Client: The target is the DUF5405 domain-containing protein.

Target sequence: MVGEIVIDARYAITLCEPTKFLNRIPNLVLNEIKFTKENERVLAVIAHYPTRVSLVNDLIHHRIYRSGINSISALVEETKRLAELCEKGFKDFHSPNLLPK

Starting binder: QSLVEQFLHALERIESRDSALAREIREARISEADLVRVYLRYRRRRRRRAGRDGDDDGYLVFDDDEFIETLEEAIRRKR

Folding the sequences together gives this model.
Amino acid sequence: MVGEIVIDARYAITLCEPTKFLNRIPNLVLNEIKFTKENERVLAVIAHYPTRVSLVNDLIHHRIYRSGINSISALVEETKRLAELCEKGFKDFHSPNLLPK
Amino acid sequence: QSLVEQFLHALERIESRDSALAREIREARISEADLVRVYLRYRRRRRRRAGRDGDDDGYLVFDDDEFIETLEEAIRRKR
Repeated sequence: MVGEIVIDARYAITLCEPTKFLNRIPNLVLNEIKFTKENERVLAVIAHYPTRVSLVNDLIHHRIYRSGINSISALVEETKRLAELCEKGFKDFHSPNLLPK
Repeated sequence: QSLVEQFLHALERIESRDSALAREIREARISEADLVRVYLRYRRRRRRRAGRDGDDDGYLVFDDDEFIETLEEAIRRKR
């Protein structure tokens, strides 16, 4: 694991190293934070993304699908909250050269 | 910021016009929950279509025609 960006209690972003199998692999990984029976923190991979925008967009939709949001104002508020947390996480990342665009 | 904002702007354009579509939305009594479902369904269609065409990021571009089609289907189901 090259680095981790914690978004909130539910989600974290990690960087995946490319394999020699592929010319280029999307290296941003969206993870759901879970705990084992022994209360050990683990990251469950949701998907890989080639850009920050694609990750943020799918994170927002993943959250909305799970939450049962059914009002436009709730959709807007949750979207803003997650986007701001992701933006802050990318901005504060200690090795910005490792982040895709 | 991206798709959600474009979705809201598309709704504003439709609602701000005295258009046949805006009238149909009001007459069918499309709720906010329905509109959220329209957005989510439109999103899934875009992702599937982009995947078939080999365009991994194509679903990030808002497609007015596909959104309107999805909205019109929701209106028909309410009638």

Consultant: Every structure and outcome here is a computational prediction, judged at the binding interface rather than measured.

Client: In the binder's first helix, Val4 rests against the target's Leu75 and Thr79. What does valine 4 to glutamate do?

Consultant: Predicted affinity is about unchanged, so the starting design remains the reference. Glu4 touches the same two residues, perhaps through the hydrocarbon part of its side chain. Elsewhere the binder gains some packing but loses the salt bridge from its Arg43 to the target's Asp58.

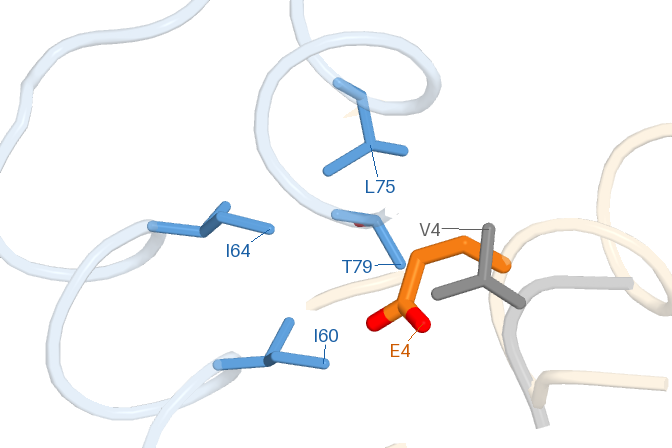
Valine 4 to glutamate near the target's Ile60, Ile64, Leu75 and Thr79, with the old side chain gray, the new one orange and target residues blue. Dashes in these pictures mark polar contacts in a single prediction; the text goes by what most predictions agree on, which may be fewer bonds.

Client: One mutant combines glutamate 32 to asparagine, tyrosine 39 to leucine, arginine 44 to threonine and leucine 60 to alanine. On the target, Glu32 touches Ile72 and hydrogen-bonds to its backbone, Arg44 hydrogen-bonds to Tyr65, and Leu60 lies against Ser54 and Asn57. The binder's Tyr39 has no consistent contact.

Consultant: It is predicted to bind far worse, with no reliable placement on the target, and is dropped. Shortening three contacting side chains could remove too much support, but no single replacement can be blamed.

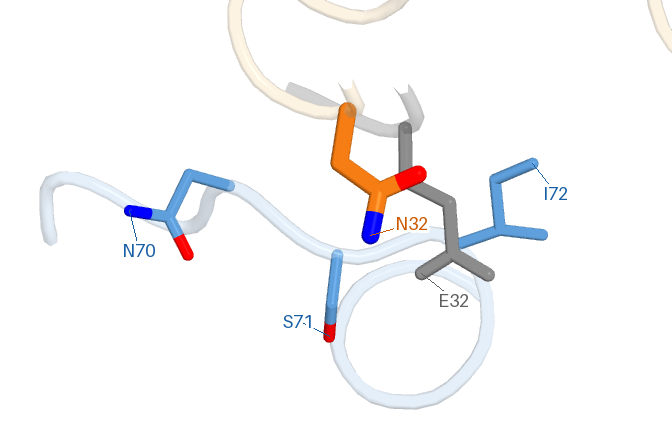
Glutamate 32 to asparagine, laid onto the earlier pose beside the target's Asn70, Ser71 and Ile72.

Client: What about isoleucine 25 to leucine, in the second helix? Ile25 makes no regular contact with the target.

Consultant: That is expected to enhance affinity, and the mutant becomes the reference. Leu25 makes no regular contact either, but the binder's Tyr59 gains a hydrogen bond to the backbone of the target's Ser54. Any effect is presumably indirect, through the binder's own fold.

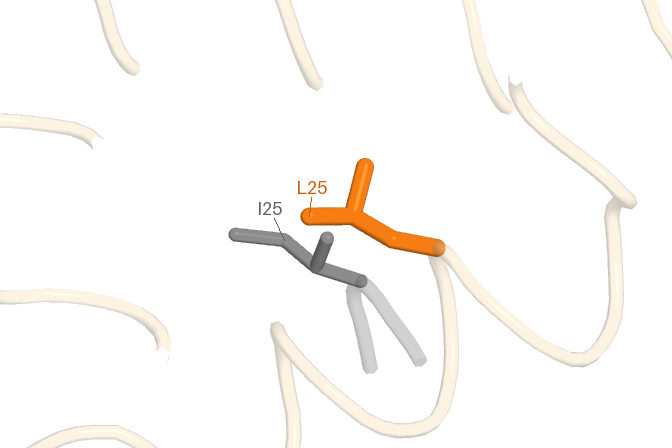
Isoleucine 25 to leucine, with no target residue close enough to draw.

Client: Val36, in the binder's third helix, sits against the target's loop residues Asn70 and Ser71. How does valine 36 to histidine fare?

Consultant: The modelled interaction gets much weaker, and no dependable bound arrangement emerges. A bulky, polar ring may not fit where the compact valine meets that loop. Valine stays.

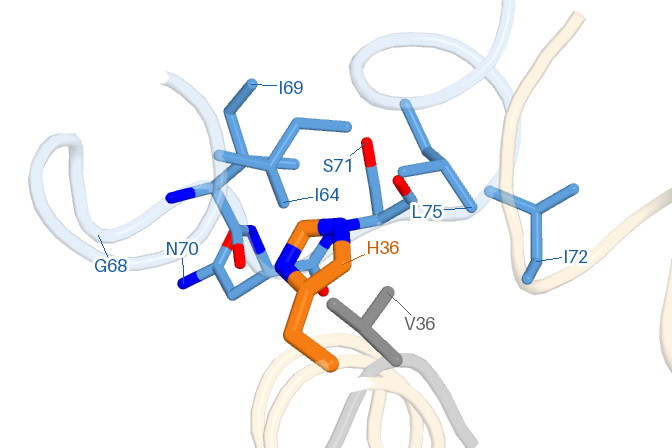
Valine 36 to histidine, laid onto the earlier pose near the target's Ile64, Asn70, Ser71, Ile72 and Leu75.

Client: And valine 36 to glutamine, at that same contact?

Consultant: This is predicted to be very harmful too, again leaving the binder's position uncertain, so it is not kept. Glutamine is flexible, which suggests that a rigid ring is not the whole problem. Both replacements are longer and more polar than valine, and either property could matter.

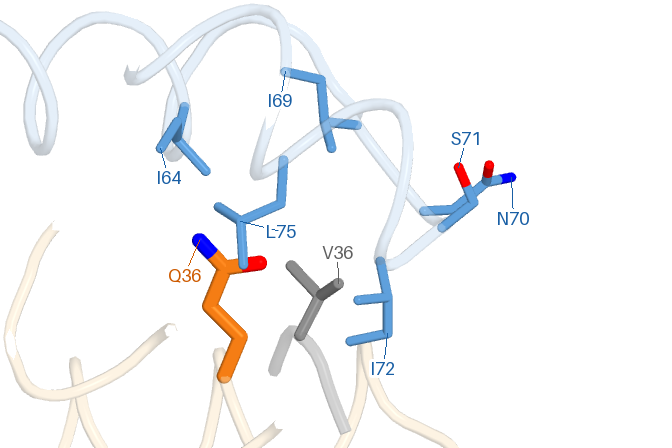
Valine 36 to glutamine, laid onto the earlier pose near the target's Ile64, Asn70, Ser71, Ile72 and Leu75.

Client: Ser2, just ahead of the binder's first helix, has no stable contact with the target. What happens with serine 2 to threonine?

Consultant: The mutant is predicted to bind better and takes over as the reference. Thr2 nestles against the target's Ile60 and Thr79, plausibly helped by its extra methyl group. The binder's Leu8 also reaches the target's Ile72, while its Phe7 loses contact there and its Tyr59 loses the bond to the target's Ser54.

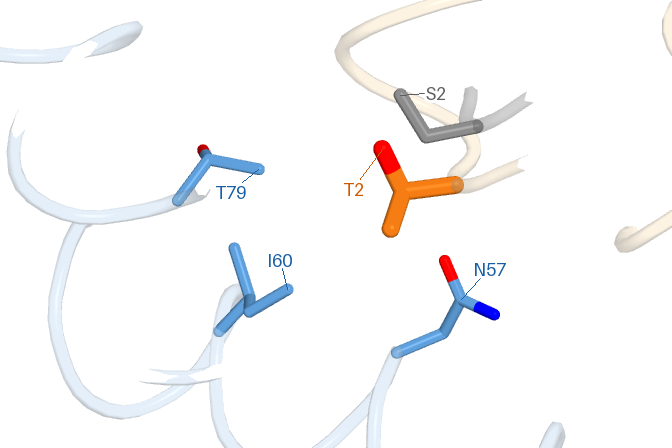
Serine 2 to threonine beside the target's Asn57, Ile60 and Thr79.

Client: Back at Val4, against the target's Leu75 and Thr79, what about valine 4 to tyrosine?

Consultant: That is expected to reduce affinity sharply, with no trustworthy pose, so valine remains. Since glutamate is tolerated here, polarity seems an unlikely cause. The large aromatic ring more probably lacks room against the target's helix.

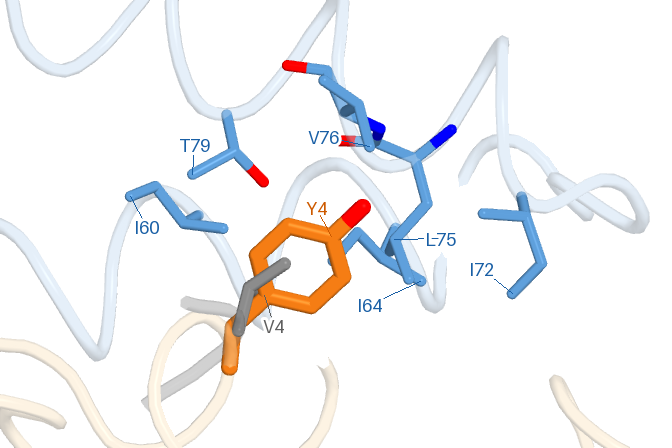
Valine 4 to tyrosine, laid onto the earlier pose near the target's Ile60, Ile64, Leu75, Val76 and Thr79.

Client: Ala33, in the binder's third helix, touches the target's Asn70, and their backbones share a hydrogen bond. What does alanine 33 to asparagine do?

Consultant: Predicted binding is far worse, and the binder has no convincing position on the target. The backbones approach so closely that a projecting amide side chain may get in the way. The reference stands.

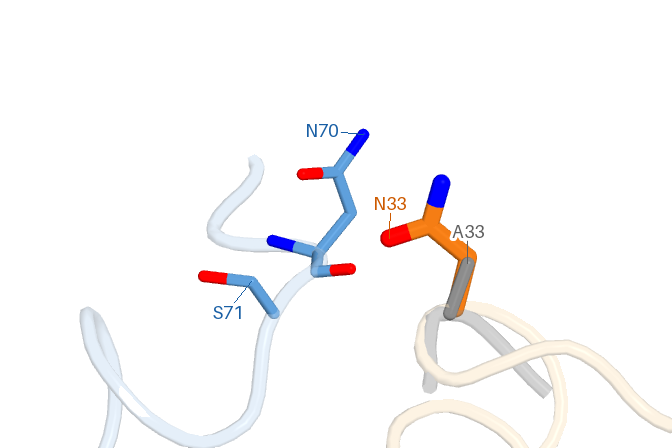
Alanine 33 to asparagine, laid onto the earlier pose beside the target's Asn70 and Ser71.

Client: And alanine 33 to glycine, facing the same Asn70?

Consultant: The modelled interaction gets stronger, making this the reference. Gly33 keeps the backbone hydrogen bond while giving up alanine's packing. The binder's Phe7 regains the target's Ile72, and its Val36 loses the target's Ser71. Removing the methyl group may let the two chains settle together more comfortably.

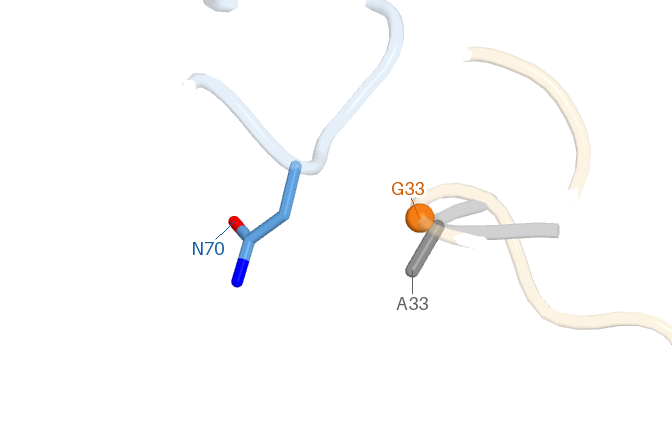
Alanine 33 to glycine beside the target's Asn70.

Client: The binder's Asp57 lies in a loop, without a lasting target contact. What about aspartate 57 to glutamate?

Consultant: It is predicted to be harmless but no real help, so it is not adopted. Glu57 hydrogen-bonds to the target's Thr51 and Ser54 and leans on the latter. The extra methylene probably supplies the reach, yet new bonds need not bring a net gain, since these polar groups can also bond to water.

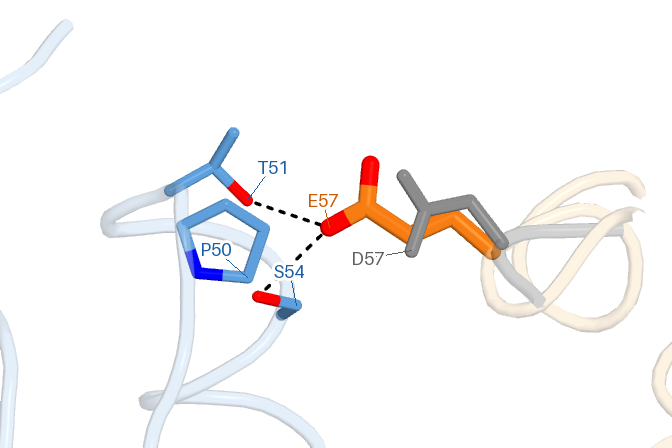
Aspartate 57 to glutamate beside the target's Pro50, Thr51 and Ser54.

Client: Another mutant joins aspartate 57 to glutamate with leucine 8 to valine, glycine 33 to proline and valine 38 to alanine. Leu8 touches the target's Ile72 and Val76, and Gly33 has its backbone bond to the target's Asn70. The binder's Val38 and Asp57 have no regular partners on the target.

Consultant: Together they are expected to enhance affinity, and all four enter the reference. Val8 only grazes leucine's former partners, and Ala38 has no consistent contact. Pro33 lacks a backbone NH and trades the hydrogen bond for packing against Asn70. Glu57 both touches and hydrogen-bonds to the target's Thr51 and Ser54, while the binder's Leu40 loses the target's Ile64.

Proline might steady the early part of the third helix, but the credit cannot be assigned. Glu57 alone makes no clear difference, so the gain seems to need at least one of the others.

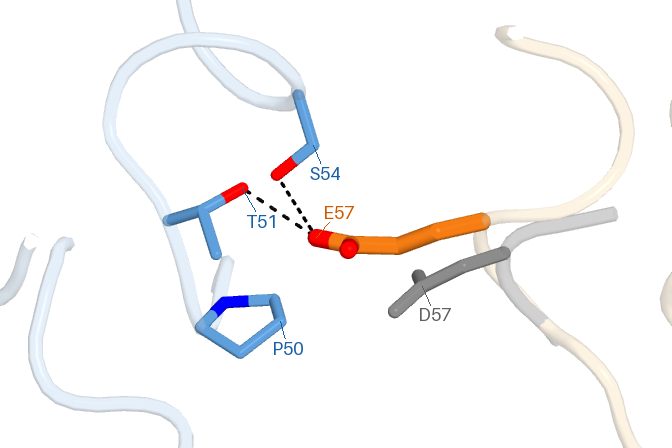
Aspartate 57 to glutamate in the combined mutant, beside the target's Pro50, Thr51 and Ser54.

Client: Ala20, in the binder's second helix, has no steady partner on the target. What comes of alanine 20 to glycine?

Consultant: Expected affinity hardly moves, and alanine is retained. Gly20 is also clear of the target. Glycine can loosen a helix, but no such cost is apparent at this interface.

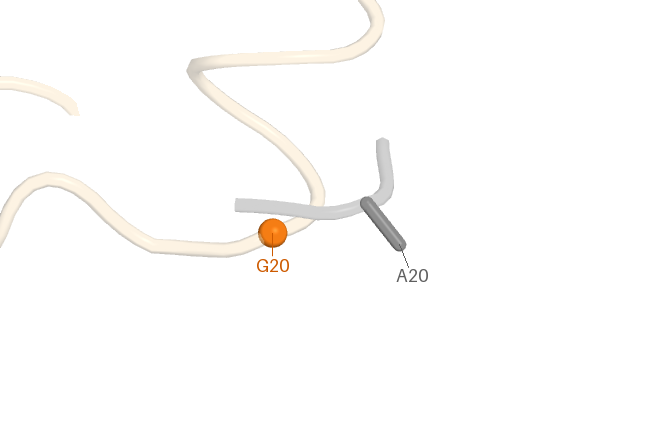
Alanine 20 to glycine, with no target residue close enough to draw.

Client: Leu3, in the binder's first helix, hydrogen-bonds through its backbone to the target's Asn57. What about leucine 3 to alanine?

Consultant: The mutant is predicted to bind much worse and is set aside. Ala3 keeps that bond, and the binder even gains some packing elsewhere, although its Glu57 loses the hydrogen bond to the target's Ser54. These contacts do not explain so large a drop. Leucine's side chain may help hold the binder in shape.

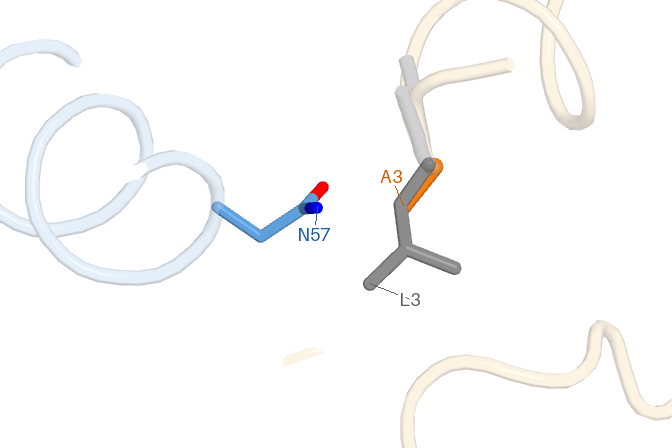
Leucine 3 to alanine beside the target's Asn57.

Client: Glu69, in the binder's fourth helix, makes no persistent target contact. How does glutamate 69 to arginine fare?

Consultant: The modelled interaction is about as strong as before, and the reference is unchanged. Arg69 also stays away from the target, probably too far for the charge reversal to matter.

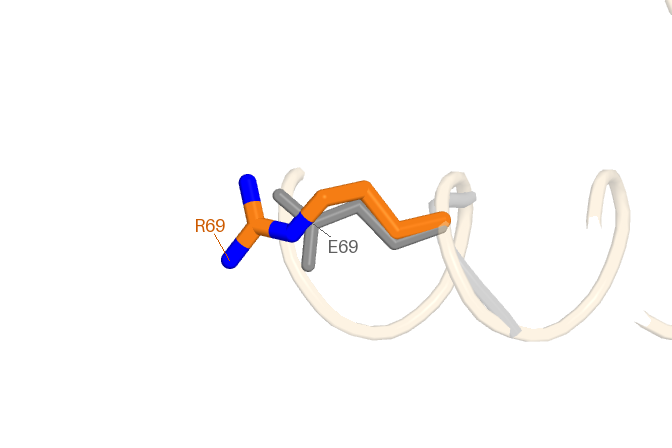
Glutamate 69 to arginine, with no target residue close enough to draw.

Client: The binder's Val36 now touches just Asn70 on the target. What does valine 36 to isoleucine do?

Consultant: It is predicted to be harmless, with no clear gain, so valine stays. Ile36 spreads across the target's Asn70, Ser71 and Ile72. Set beside histidine and glutamine, this suggests the site accepts a little more bulk if the side chain remains nonpolar and branched like valine.

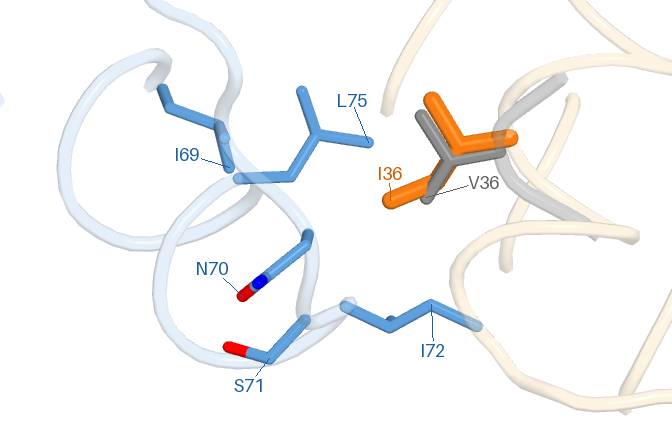
Valine 36 to isoleucine near the target's Ile69, Asn70, Ser71, Ile72 and Leu75.

Client: Glu32, in the binder's third helix, lies against the target's Ile72 and hydrogen-bonds to its backbone. What about glutamate 32 to leucine?

Consultant: A large loss of affinity is expected, with no reliable pose, and glutamate is kept. Leucine could offer packing but has no side-chain hydrogen-bond acceptor, so the bond to Ile72 is probably an important anchor. That may also bear on the combined mutant with the shorter Asn32.

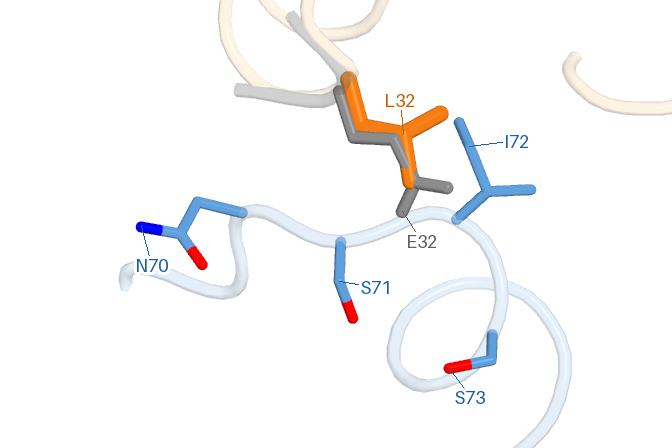
Glutamate 32 to leucine, laid onto the earlier pose beside the target's Asn70, Ser71, Ile72 and Ser73.

Client: Consider valine 8 to leucine, proline 33 to alanine, arginine 43 to methionine and glutamate 57 to glycine together. On the target, Val8 brushes Ile72 and Val76, Pro33 touches Asn70, and Glu57 bonds to Thr51 and Ser54. Arg43 forms a salt bridge with Asp58, hydrogen-bonds to the Asn57 backbone and rests on His61.

Consultant: This combination is predicted to be very harmful, and the reference holds. Leu8 meets the target's Val76, and Ala33 restores the backbone bond to its Asn70. Met43 keeps only the His61 contact, and Gly57 has no steady partner. Losing the polar links from binder positions 43 and 57 is a plausible cause, though no replacement is isolated here.

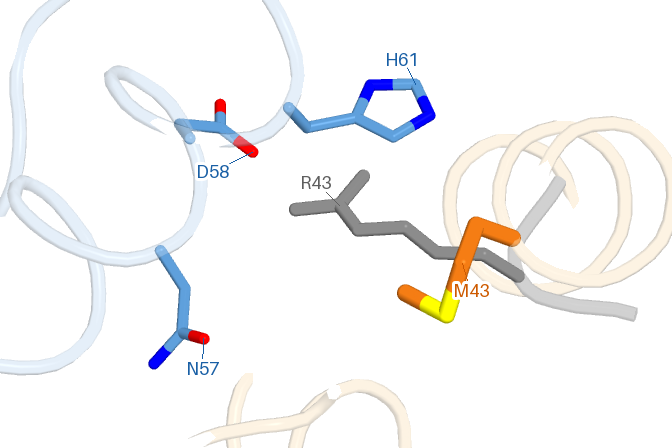
Arginine 43 to methionine beside the target's Asn57, Asp58 and His61.

Client: Which design is best overall?

Consultant: The reference carrying Thr2, Val8, Leu25, Pro33, Ala38 and Glu57. It is predicted to bind far better than the starting design, with a confidently modelled interface.

Final binder: QTLVEQFVHALERIESRDSALARELREARISEPDLVRAYLRYRRRRRRRAGRDGDDEGYLVFDDDEFIETLEEAIRRKR

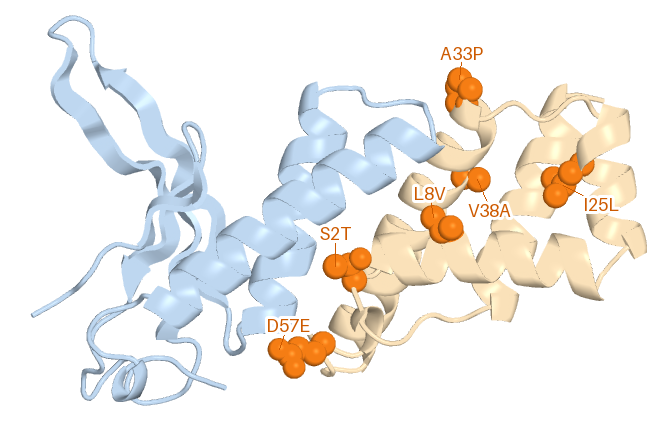
The final complex, with the target pale blue, the binder pale orange and side chains that differ from the start as orange spheres.

Client: What does this target want from a binder?

Consultant: Against the target's Ile72, Leu75 and Thr79, the predictions favor the binder's Thr2, Val4 and Phe7. Position 4 tolerates glutamate but not bulky tyrosine, and position 3 favors leucine over alanine.

Around the target's Asn70 to Ile72, they favor glutamate at binder position 32 to bond to the backbone, a compact glycine or proline at 33, and valine or isoleucine at 36. They disfavor leucine at 32, asparagine at 33, and histidine or glutamine at 36.

On the polar patch, the best model pairs the binder's Arg43 and Arg47 with the target's Asp58, and places the binder's Glu57 and Leu60 by the target's Ser54. Keeping these looks prudent, though their individual value is less certain, and extra contacts alone do not ensure stronger predicted binding.